Engineer: The binder covers a mostly helical patch of the TdcF protein from Oscillibacter, where small nonpolar side chains lie among charged ones.

The target is: MKSAWSTPSAPRPSSWIAQVSKSDALGAAWVSGLISQEAGGEVITGTSVAEQTRLILENLKNIVEDMGLTMEHIIKTNIFMRDLKDFNEMDAVYRRYFNSENPPARQCVEAGVWGGLDVEISAVVVLR

The starting minibinder, 83 residues long, is: DKKLEWNEIEEKSKERLEKLGGGNLTIAPLREKKGGDVYLTLLVYDLRKDKLTEYSYKVDENPSKKKFFKIIDDVKEKIKAAQ

Backbone model:
Amino acid sequence: MKSAWSTPSAPRPSSWIAQVSKSDALGAAWVSGLISQEAGGEVITGTSVAEQTRLILENLKNIVEDMGLTMEHIIKTNIFMRDLKDFNEMDAVYRRYFNSENPPARQCVEAGVWGGLDVEISAVVVLR
Amino acid sequence: DKKLEWNEIEEKSKERLEKLGGGNLTIAPLREKKGGDVYLTLLVYDLRKDKLTEYSYKVDENPSKKKFFKIIDDVKEKIKAAQ
Repeated sequence: MKSAWSTPSAPRPSSWIAQVSKSDALGAAWVSGLISQEAGGEVITGTSVAEQTRLILENLKNIVEDMGLTMEHIIKTNIFMRDLKDFNEMDAVYRRYFNSENPPARQCVEAGVWGGLDVEISAVVVLR
Repeated sequence: DKKLEWNEIEEKSKERLEKLGGGNLTIAPLREKKGGDVYLTLLVYDLRKDKLTEYSYKVDENPSKKKFFKIIDDVKEKIKAAQ
């Protein structure tokens, strides 16, 4: 069975998009793309790639912890950047949240990001 | 003593520190709030060593130019010592 789940500790999207979509049958959950946004919904613009990445990953951490999990349960991250010239800046911040011994799979590509922002990240989480 | 805006702090941190690595250092400056205090955190990523180091300094919300460059000088010495 598939179900939607959310926490107020991170930004919640509109009613047509789940913050998290869980599958008990697959033992996994898909976290919707996060952008530079406070938990109350305020989009934070005019900040660096480093600051956007930090806020995104703090929000992701809040989501997984409120699910009763940790960042170590993340098996995939998908990263969308407006300009890959900034890749190393994003990556430096990203490395604060994962370790090198058992990192998630990762995809990072250049793409337009909602609201004219520079970074968006989605994730896949194992439930056990 | 002139106060700096955070976008200036970010630009000057990168400008002053990345050149120490000859294209192999990335500086990611962060403004962090911990328990009502504000911190300037400088993430230093060395591409050749694949090593991330963090330096964090308590600052005023709008740090003075004098305080900022004292921090930059301290971080410069730490980066040089680590090379």

Analyst: That patch includes the target's Ala50, Ala92 and Val93, along with Glu51, Glu89, Arg54, Arg95 and Arg96. All structures and binding effects here are computed predictions, not measurements. Each round makes replacements in the template, the best binder so far.

Engineer: Would lysine in place of Glu10 and tryptophan in place of Glu32 hurt the binder's grip?

Analyst: Yes, predicted binding weakens greatly, and no reliable pose emerges. Glu10, in the first helix, hydrogen-bonds to target Ser48, and Glu32, in the first strand, forms a salt bridge with target Arg96. Giving up both may explain it. The template stays.

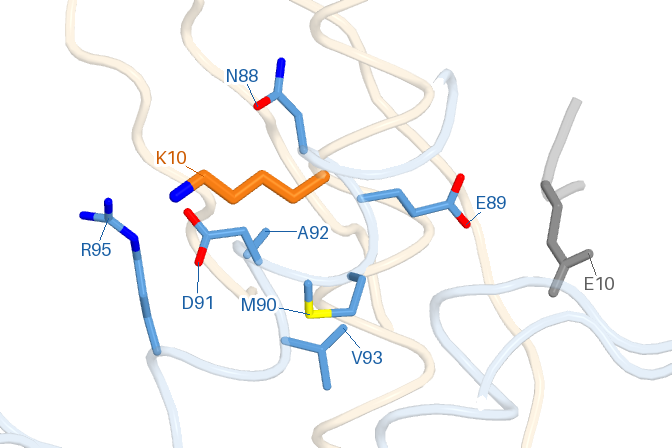
Lysine (orange) in place of Glu10 (gray), overlaid on the earlier pose, with target residues including Glu89 and Ala92 in blue. These views use one predicted model apiece and draw its polar contacts as dashes; the text counts only contacts that most of the models share.

Engineer: With lysine in place of Ala28 and serine in place of Leu30, would binding remain the same?

Analyst: No, it is predicted to fall sharply, with no dependable pose. On the template's first strand, Ala28 grazes target Ala92 and Val93, while Leu30 rests against target Ala50, Glu51, Arg54 and Arg96. Lysine may crowd that area, and serine is probably too small to fill it.

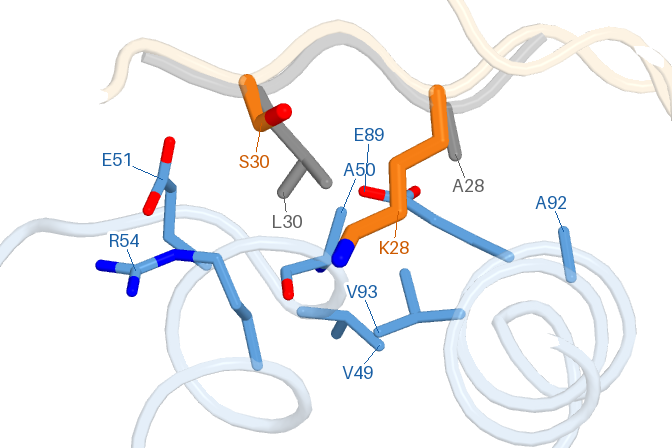
Lysine in place of Ala28 and serine in place of Leu30, overlaid on the earlier pose near target Ala50 and Val93.

Engineer: Do proline in place of Lys19 and leucine in place of Asn62 make the association less stable?

Analyst: No, the modelled association becomes more stable, and this becomes the template. Neither position, in the first helix and a loop respectively, touches the target steadily before or after. Binder Arg31 gains a backbone hydrogen bond to target Arg54, but the contacts don't explain how.

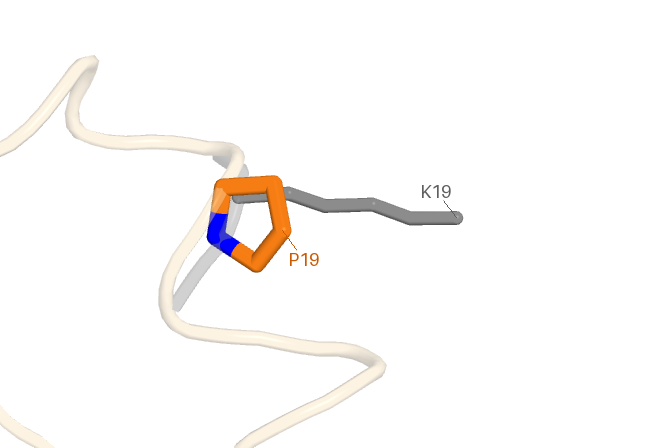
Proline in place of Lys19, with no target residue close enough to show.

Engineer: Is methionine in place of Leu43, with asparagine in place of Tyr45, a downgrade?

Analyst: Yes, a predicted downgrade. Both sit on the second strand. Methionine keeps leucine's contact with target Arg96 but loses Val93. Asparagine meets target Ala92 but gives up tyrosine's packing and hydrogen bond with Arg95. Either loss could matter.

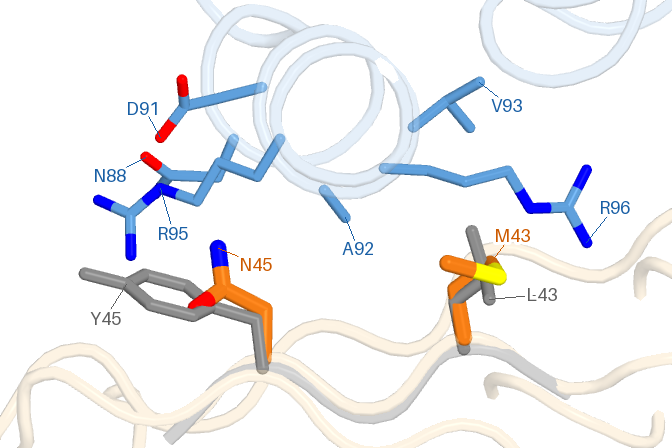
Methionine in place of Leu43 and asparagine in place of Tyr45, near target Ala92, Val93, Arg95 and Arg96.

Engineer: Do glutamine in place of Lys12 and leucine in place of Tyr45 disrupt the association?

Analyst: No, it is predicted to be strongly promoted, and both join the template. Position 12, in the first helix, makes no steady contact either way. Leu45 loses the hydrogen bond but nestles against target Ala92 as well as Arg95. Binder Leu43 also gains target Ala92, and binder Leu47 reaches target Asn88. A compact nonpolar side chain may let this face settle closer, though the two replacements aren't separated.

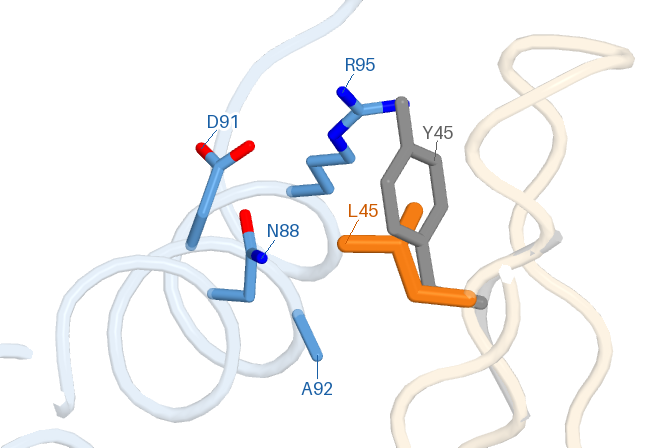
Leucine in place of Tyr45, near target Asn88, Ala92 and Arg95.

Engineer: Would tryptophan in place of Leu30 and tyrosine in place of Leu45 leave affinity intact?

Analyst: No, predicted affinity drops steeply, and the pose is uncertain. Leu30 now fits against target Ala50, Glu51, Val93 and Arg96, where tryptophan may be too bulky. Tyrosine undoes the recent change at 45, although earlier designs dock with it.

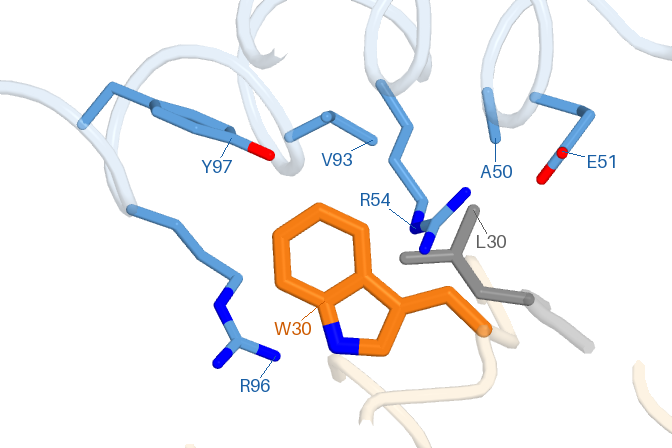
Tryptophan in place of Leu30, near target Ala50, Glu51, Val93 and Arg96.

Engineer: Would asparagine in place of Arg31 and glutamine in place of Glu32 loosen the grip?

Analyst: Yes, binding is expected to be much weaker. On the first strand, position 31 keeps its backbone hydrogen bond to target Glu51 but loses the one to Arg54. Glutamine trades salt bridges with target Arg54 and Arg96 for a hydrogen bond to Arg96, suggesting that a neutral amide substitutes poorly for the charge.

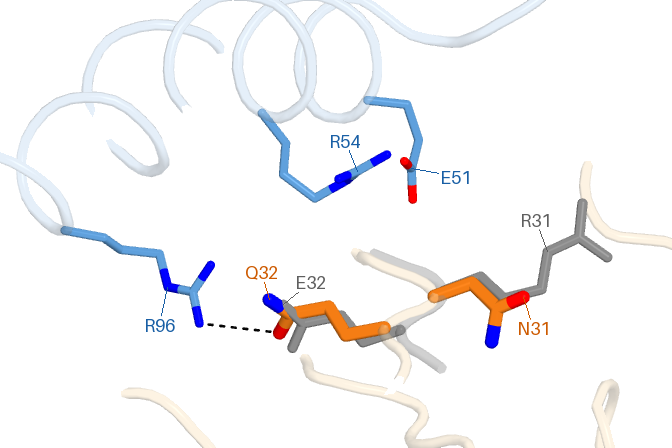
Asparagine in place of Arg31 and glutamine in place of Glu32, near target Glu51, Arg54 and Arg96.

Engineer: If isoleucine in place of Leu47 and asparagine in place of Glu54 are the only differences, is binding unchanged?

Analyst: No, predicted binding decreases. Isoleucine preserves the loop's contact with target Asn88, but asparagine, on the third strand, loses the salt bridge to target Arg96. Binder Arg31 and Glu32 also lose their bonds to target Arg54. These polar losses are a plausible cause.

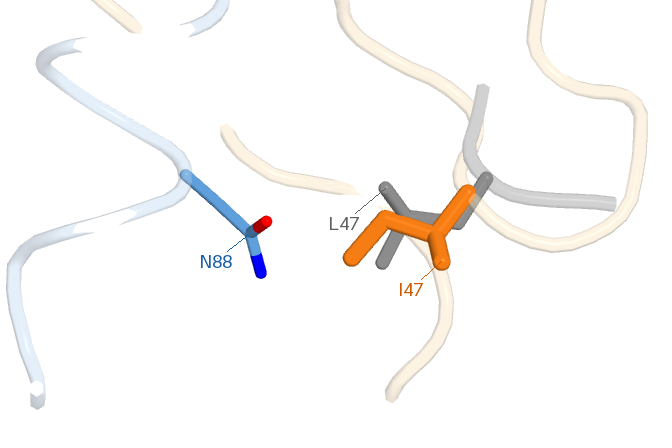
Isoleucine in place of Leu47, beside target Asn88.

Engineer: Do leucine in place of Thr26 and lysine in place of Pro29 destabilize the complex?

Analyst: Yes, it is computed to be far less stable. Thr26 lies against target Asn88, whereas leucine only skims Glu89 and Ala92. Lysine loses proline's light touch on target Ser48, Ala50 and Glu51. Binder Leu30 also loses target Val93, so the first strand may shift.

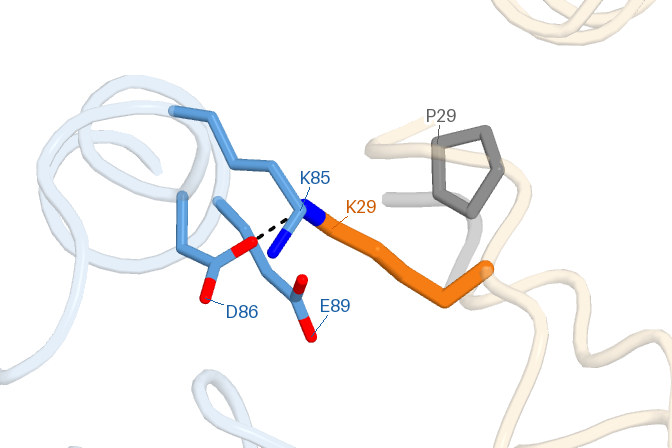
Lysine in place of Pro29, with the old binder overlaid on the new pose and target Lys85, Asp86 and Glu89 shown.

Engineer: Should serine in place of Leu43, with phenylalanine in place of Leu47, count as a step down?

Analyst: Yes, a large one in the predictions. Leu43 covers target Ala92, Val93 and Arg96, which serine mostly fails to reach. Phenylalanine keeps the contact with target Asn88. Binder Leu45, Leu52 and Glu54 gain packing, but apparently too little to compensate.

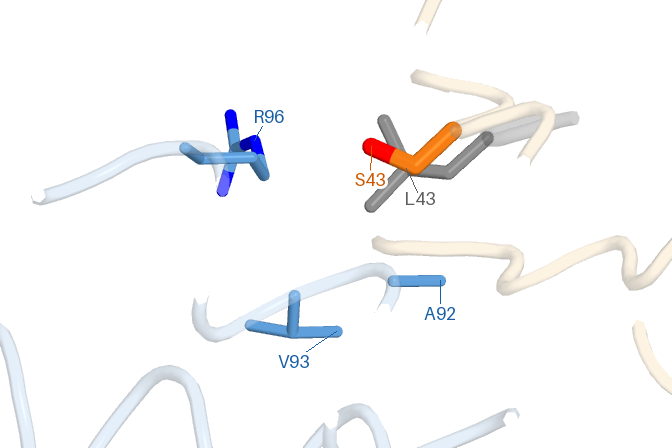
Serine in place of Leu43, near target Ala92, Val93 and Arg96.

Engineer: Do alanine in place of Leu30 and glycine in place of Leu47 interfere with association?

Analyst: Yes, the modelled association is badly disrupted. Alanine retains only a faint contact with target Arg96, and glycine lets go of target Asn88. Binder Arg31 also loses its backbone hydrogen bonds. The leucines' bulk probably helps seat the polar contacts.

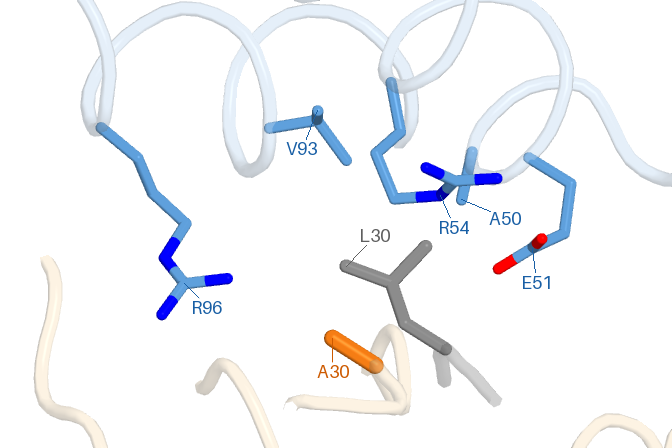
Alanine in place of Leu30, near target Ala50, Glu51, Val93 and Arg96.

Engineer: Does affinity hold with asparagine in place of Leu47 and glutamate in place of Asp50?

Analyst: No, predicted affinity falls a long way. Asparagine hardly meets target Asn88, and glutamate, on the third strand, loses aspartate's salt bridge with target Arg95. The charge is unchanged, so side-chain length may matter there.

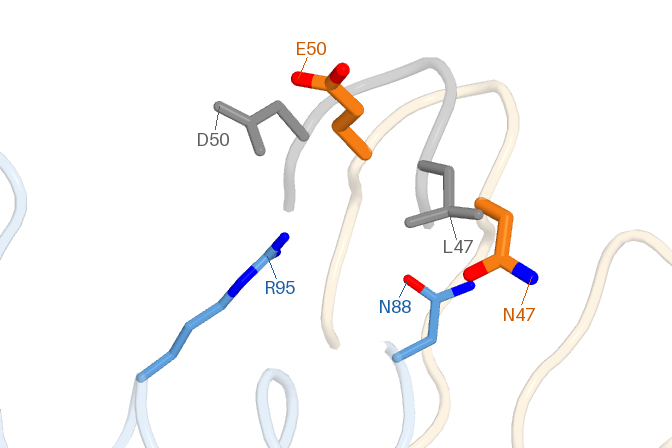
Asparagine in place of Leu47 and glutamate in place of Asp50, near target Asn88 and Arg95.

Engineer: Would histidine in place of Arg31 and phenylalanine in place of Leu43 hurt the binder's hold?

Analyst: Yes, it is predicted to weaken severely. Phenylalanine touches the same target residues as leucine, but position 31 loses its backbone bonds to target Glu51 and Arg54, and binder Glu32 loses its bridge to that arginine. Either new ring could be displacing the first strand.

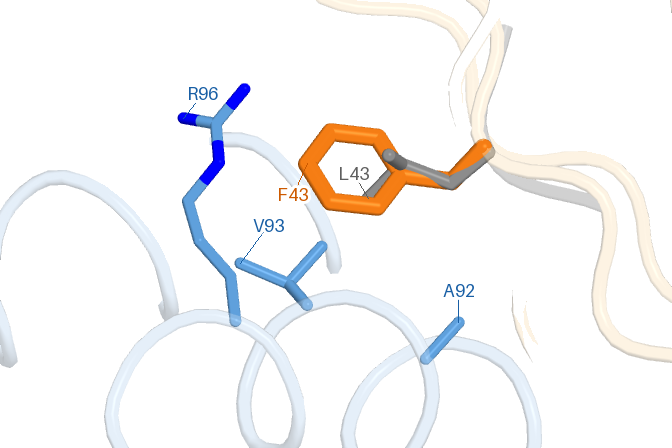
Phenylalanine in place of Leu43, near target Ala92, Val93 and Arg96.

Engineer: With serine in place of Glu10 and leucine in place of Glu54, would binding stay level?

Analyst: No, computed binding decreases greatly. Serine removes a like charge near target Glu51 and brushes Ser48. Leucine lies against target Arg96 but cannot keep the salt bridge, and bonds to target Arg54 disappear too. Those losses seem to outweigh any relief from repulsion.

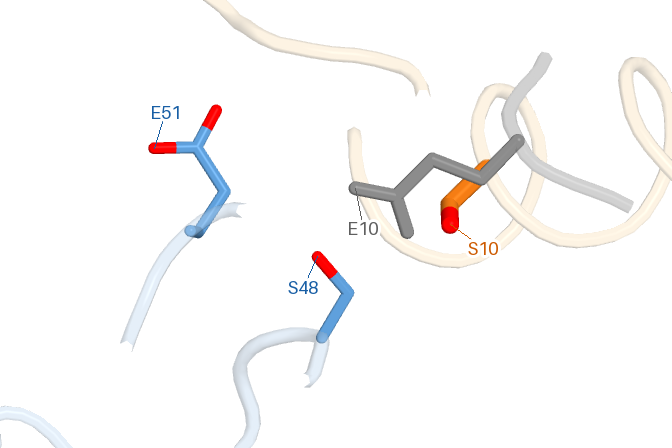
Serine in place of Glu10, near target Ser48 and Glu51.

Engineer: Do asparagine in place of Pro29 and tyrosine in place of Arg31 make the association less stable?

Analyst: Yes, predicted stability declines. Asparagine loses proline's faint contact with target Ser48, while tyrosine keeps the backbone bonds to target Glu51 and Arg54. Such small contact changes don't readily explain the result.

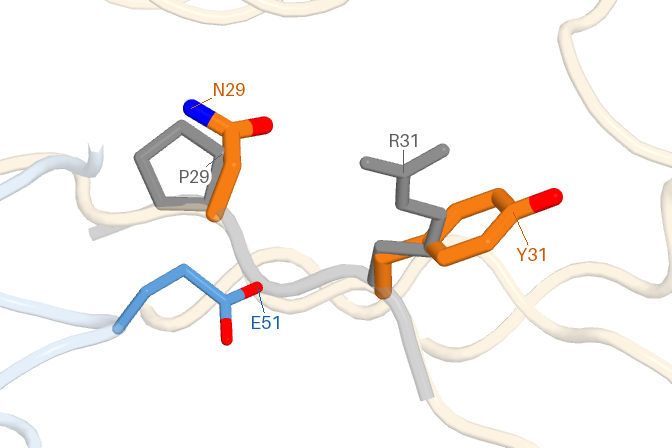
Asparagine in place of Pro29 and tyrosine in place of Arg31, near target Glu51.

Engineer: Is histidine in place of Leu30, with tyrosine in place of Leu43, a downgrade?

Analyst: Yes, a major predicted downgrade, without a trustworthy pose. Both leucines press against target Val93 and Arg96 in the template. More polar, rigid rings probably fit that shared surface poorly.

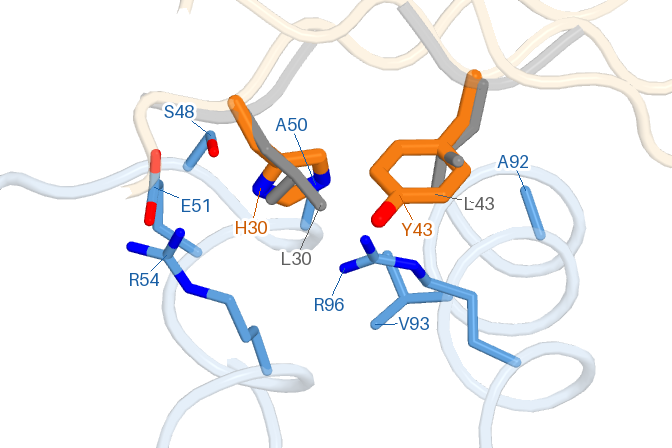
Histidine in place of Leu30 and tyrosine in place of Leu43, overlaid on the earlier pose near target Ala50, Val93 and Arg96.

Engineer: Do isoleucine in place of Gln12 and lysine in place of Pro19 disrupt association?

Analyst: No, it is predicted to be essentially unaffected, and the template stays. Neither helix position contacts the target steadily before or after. This hints that Leu45 and Leu62 matter more to the earlier gains, though neither is tested alone.

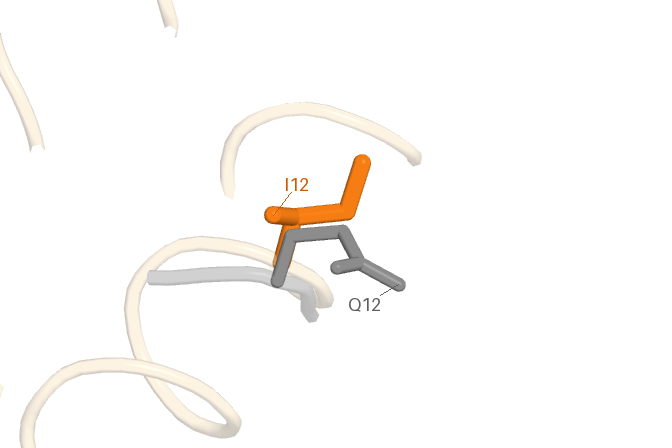
Isoleucine in place of Gln12, with no target residue close enough to show.

Engineer: Do glutamine in place of Leu43 and glutamate in place of Asp50 leave affinity intact?

Analyst: No, expected affinity drops sharply, and the binder has no convincing placement. Glutamine would put a polar group where leucine covers target Ala92 and Val93, and glutamate may again forfeit the bridge to target Arg95.

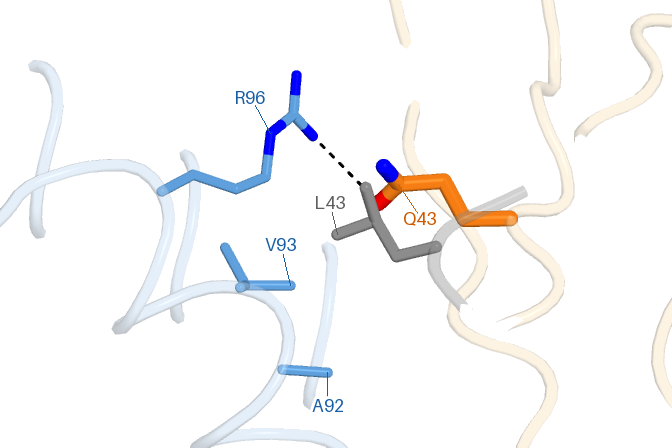
Glutamine in place of Leu43, near target Ala92, Val93 and Arg96.

Engineer: Which design comes out best?

Analyst: The template with glutamine in place of Lys12, proline in place of Lys19, and leucine in place of both Tyr45 and Asn62. It is predicted to bind far better than the start, with a confidently modelled interface.

Its sequence is: DKKLEWNEIEEQSKERLEPLGGGNLTIAPLREKKGGDVYLTLLVLDLRKDKLTEYSYKVDELPSKKKFFKIIDDVKEKIKAAQ

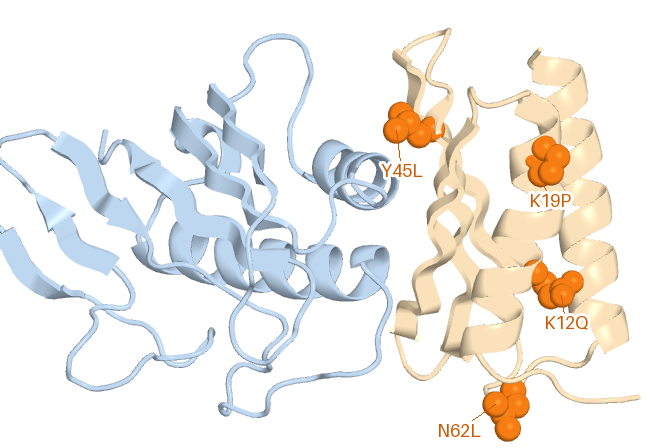
The whole final complex, with the target pale blue, the binder pale orange and side chains that differ from the start as orange spheres.

Engineer: What does this target want from a binder?

Analyst: The predictions favor a center of medium-sized nonpolar side chains. Binder Leu30 and Leu43 cover target Val93 and Arg96, binder Leu45 and Leu52 cover target Ala92 and Arg95, and binder Thr26 and Leu47 meet target Asn88.

Around that center, they favor acids facing the target's arginines: binder Glu32 with Arg54 and Arg96, binder Asp50 with Arg95, and binder Glu54 with Arg96. The backbone of binder Arg31 holds target Glu51 and Arg54. Binder Lys14 pairs with target Glu89, though no round tests it.

They disfavor shrinking Leu30 or Leu43, making either polar or aromatic, neutralizing the bridging acids, lengthening Asp50, or disturbing the first strand. Because every replacement comes with a partner, these patterns are firmer than the verdict on any single residue.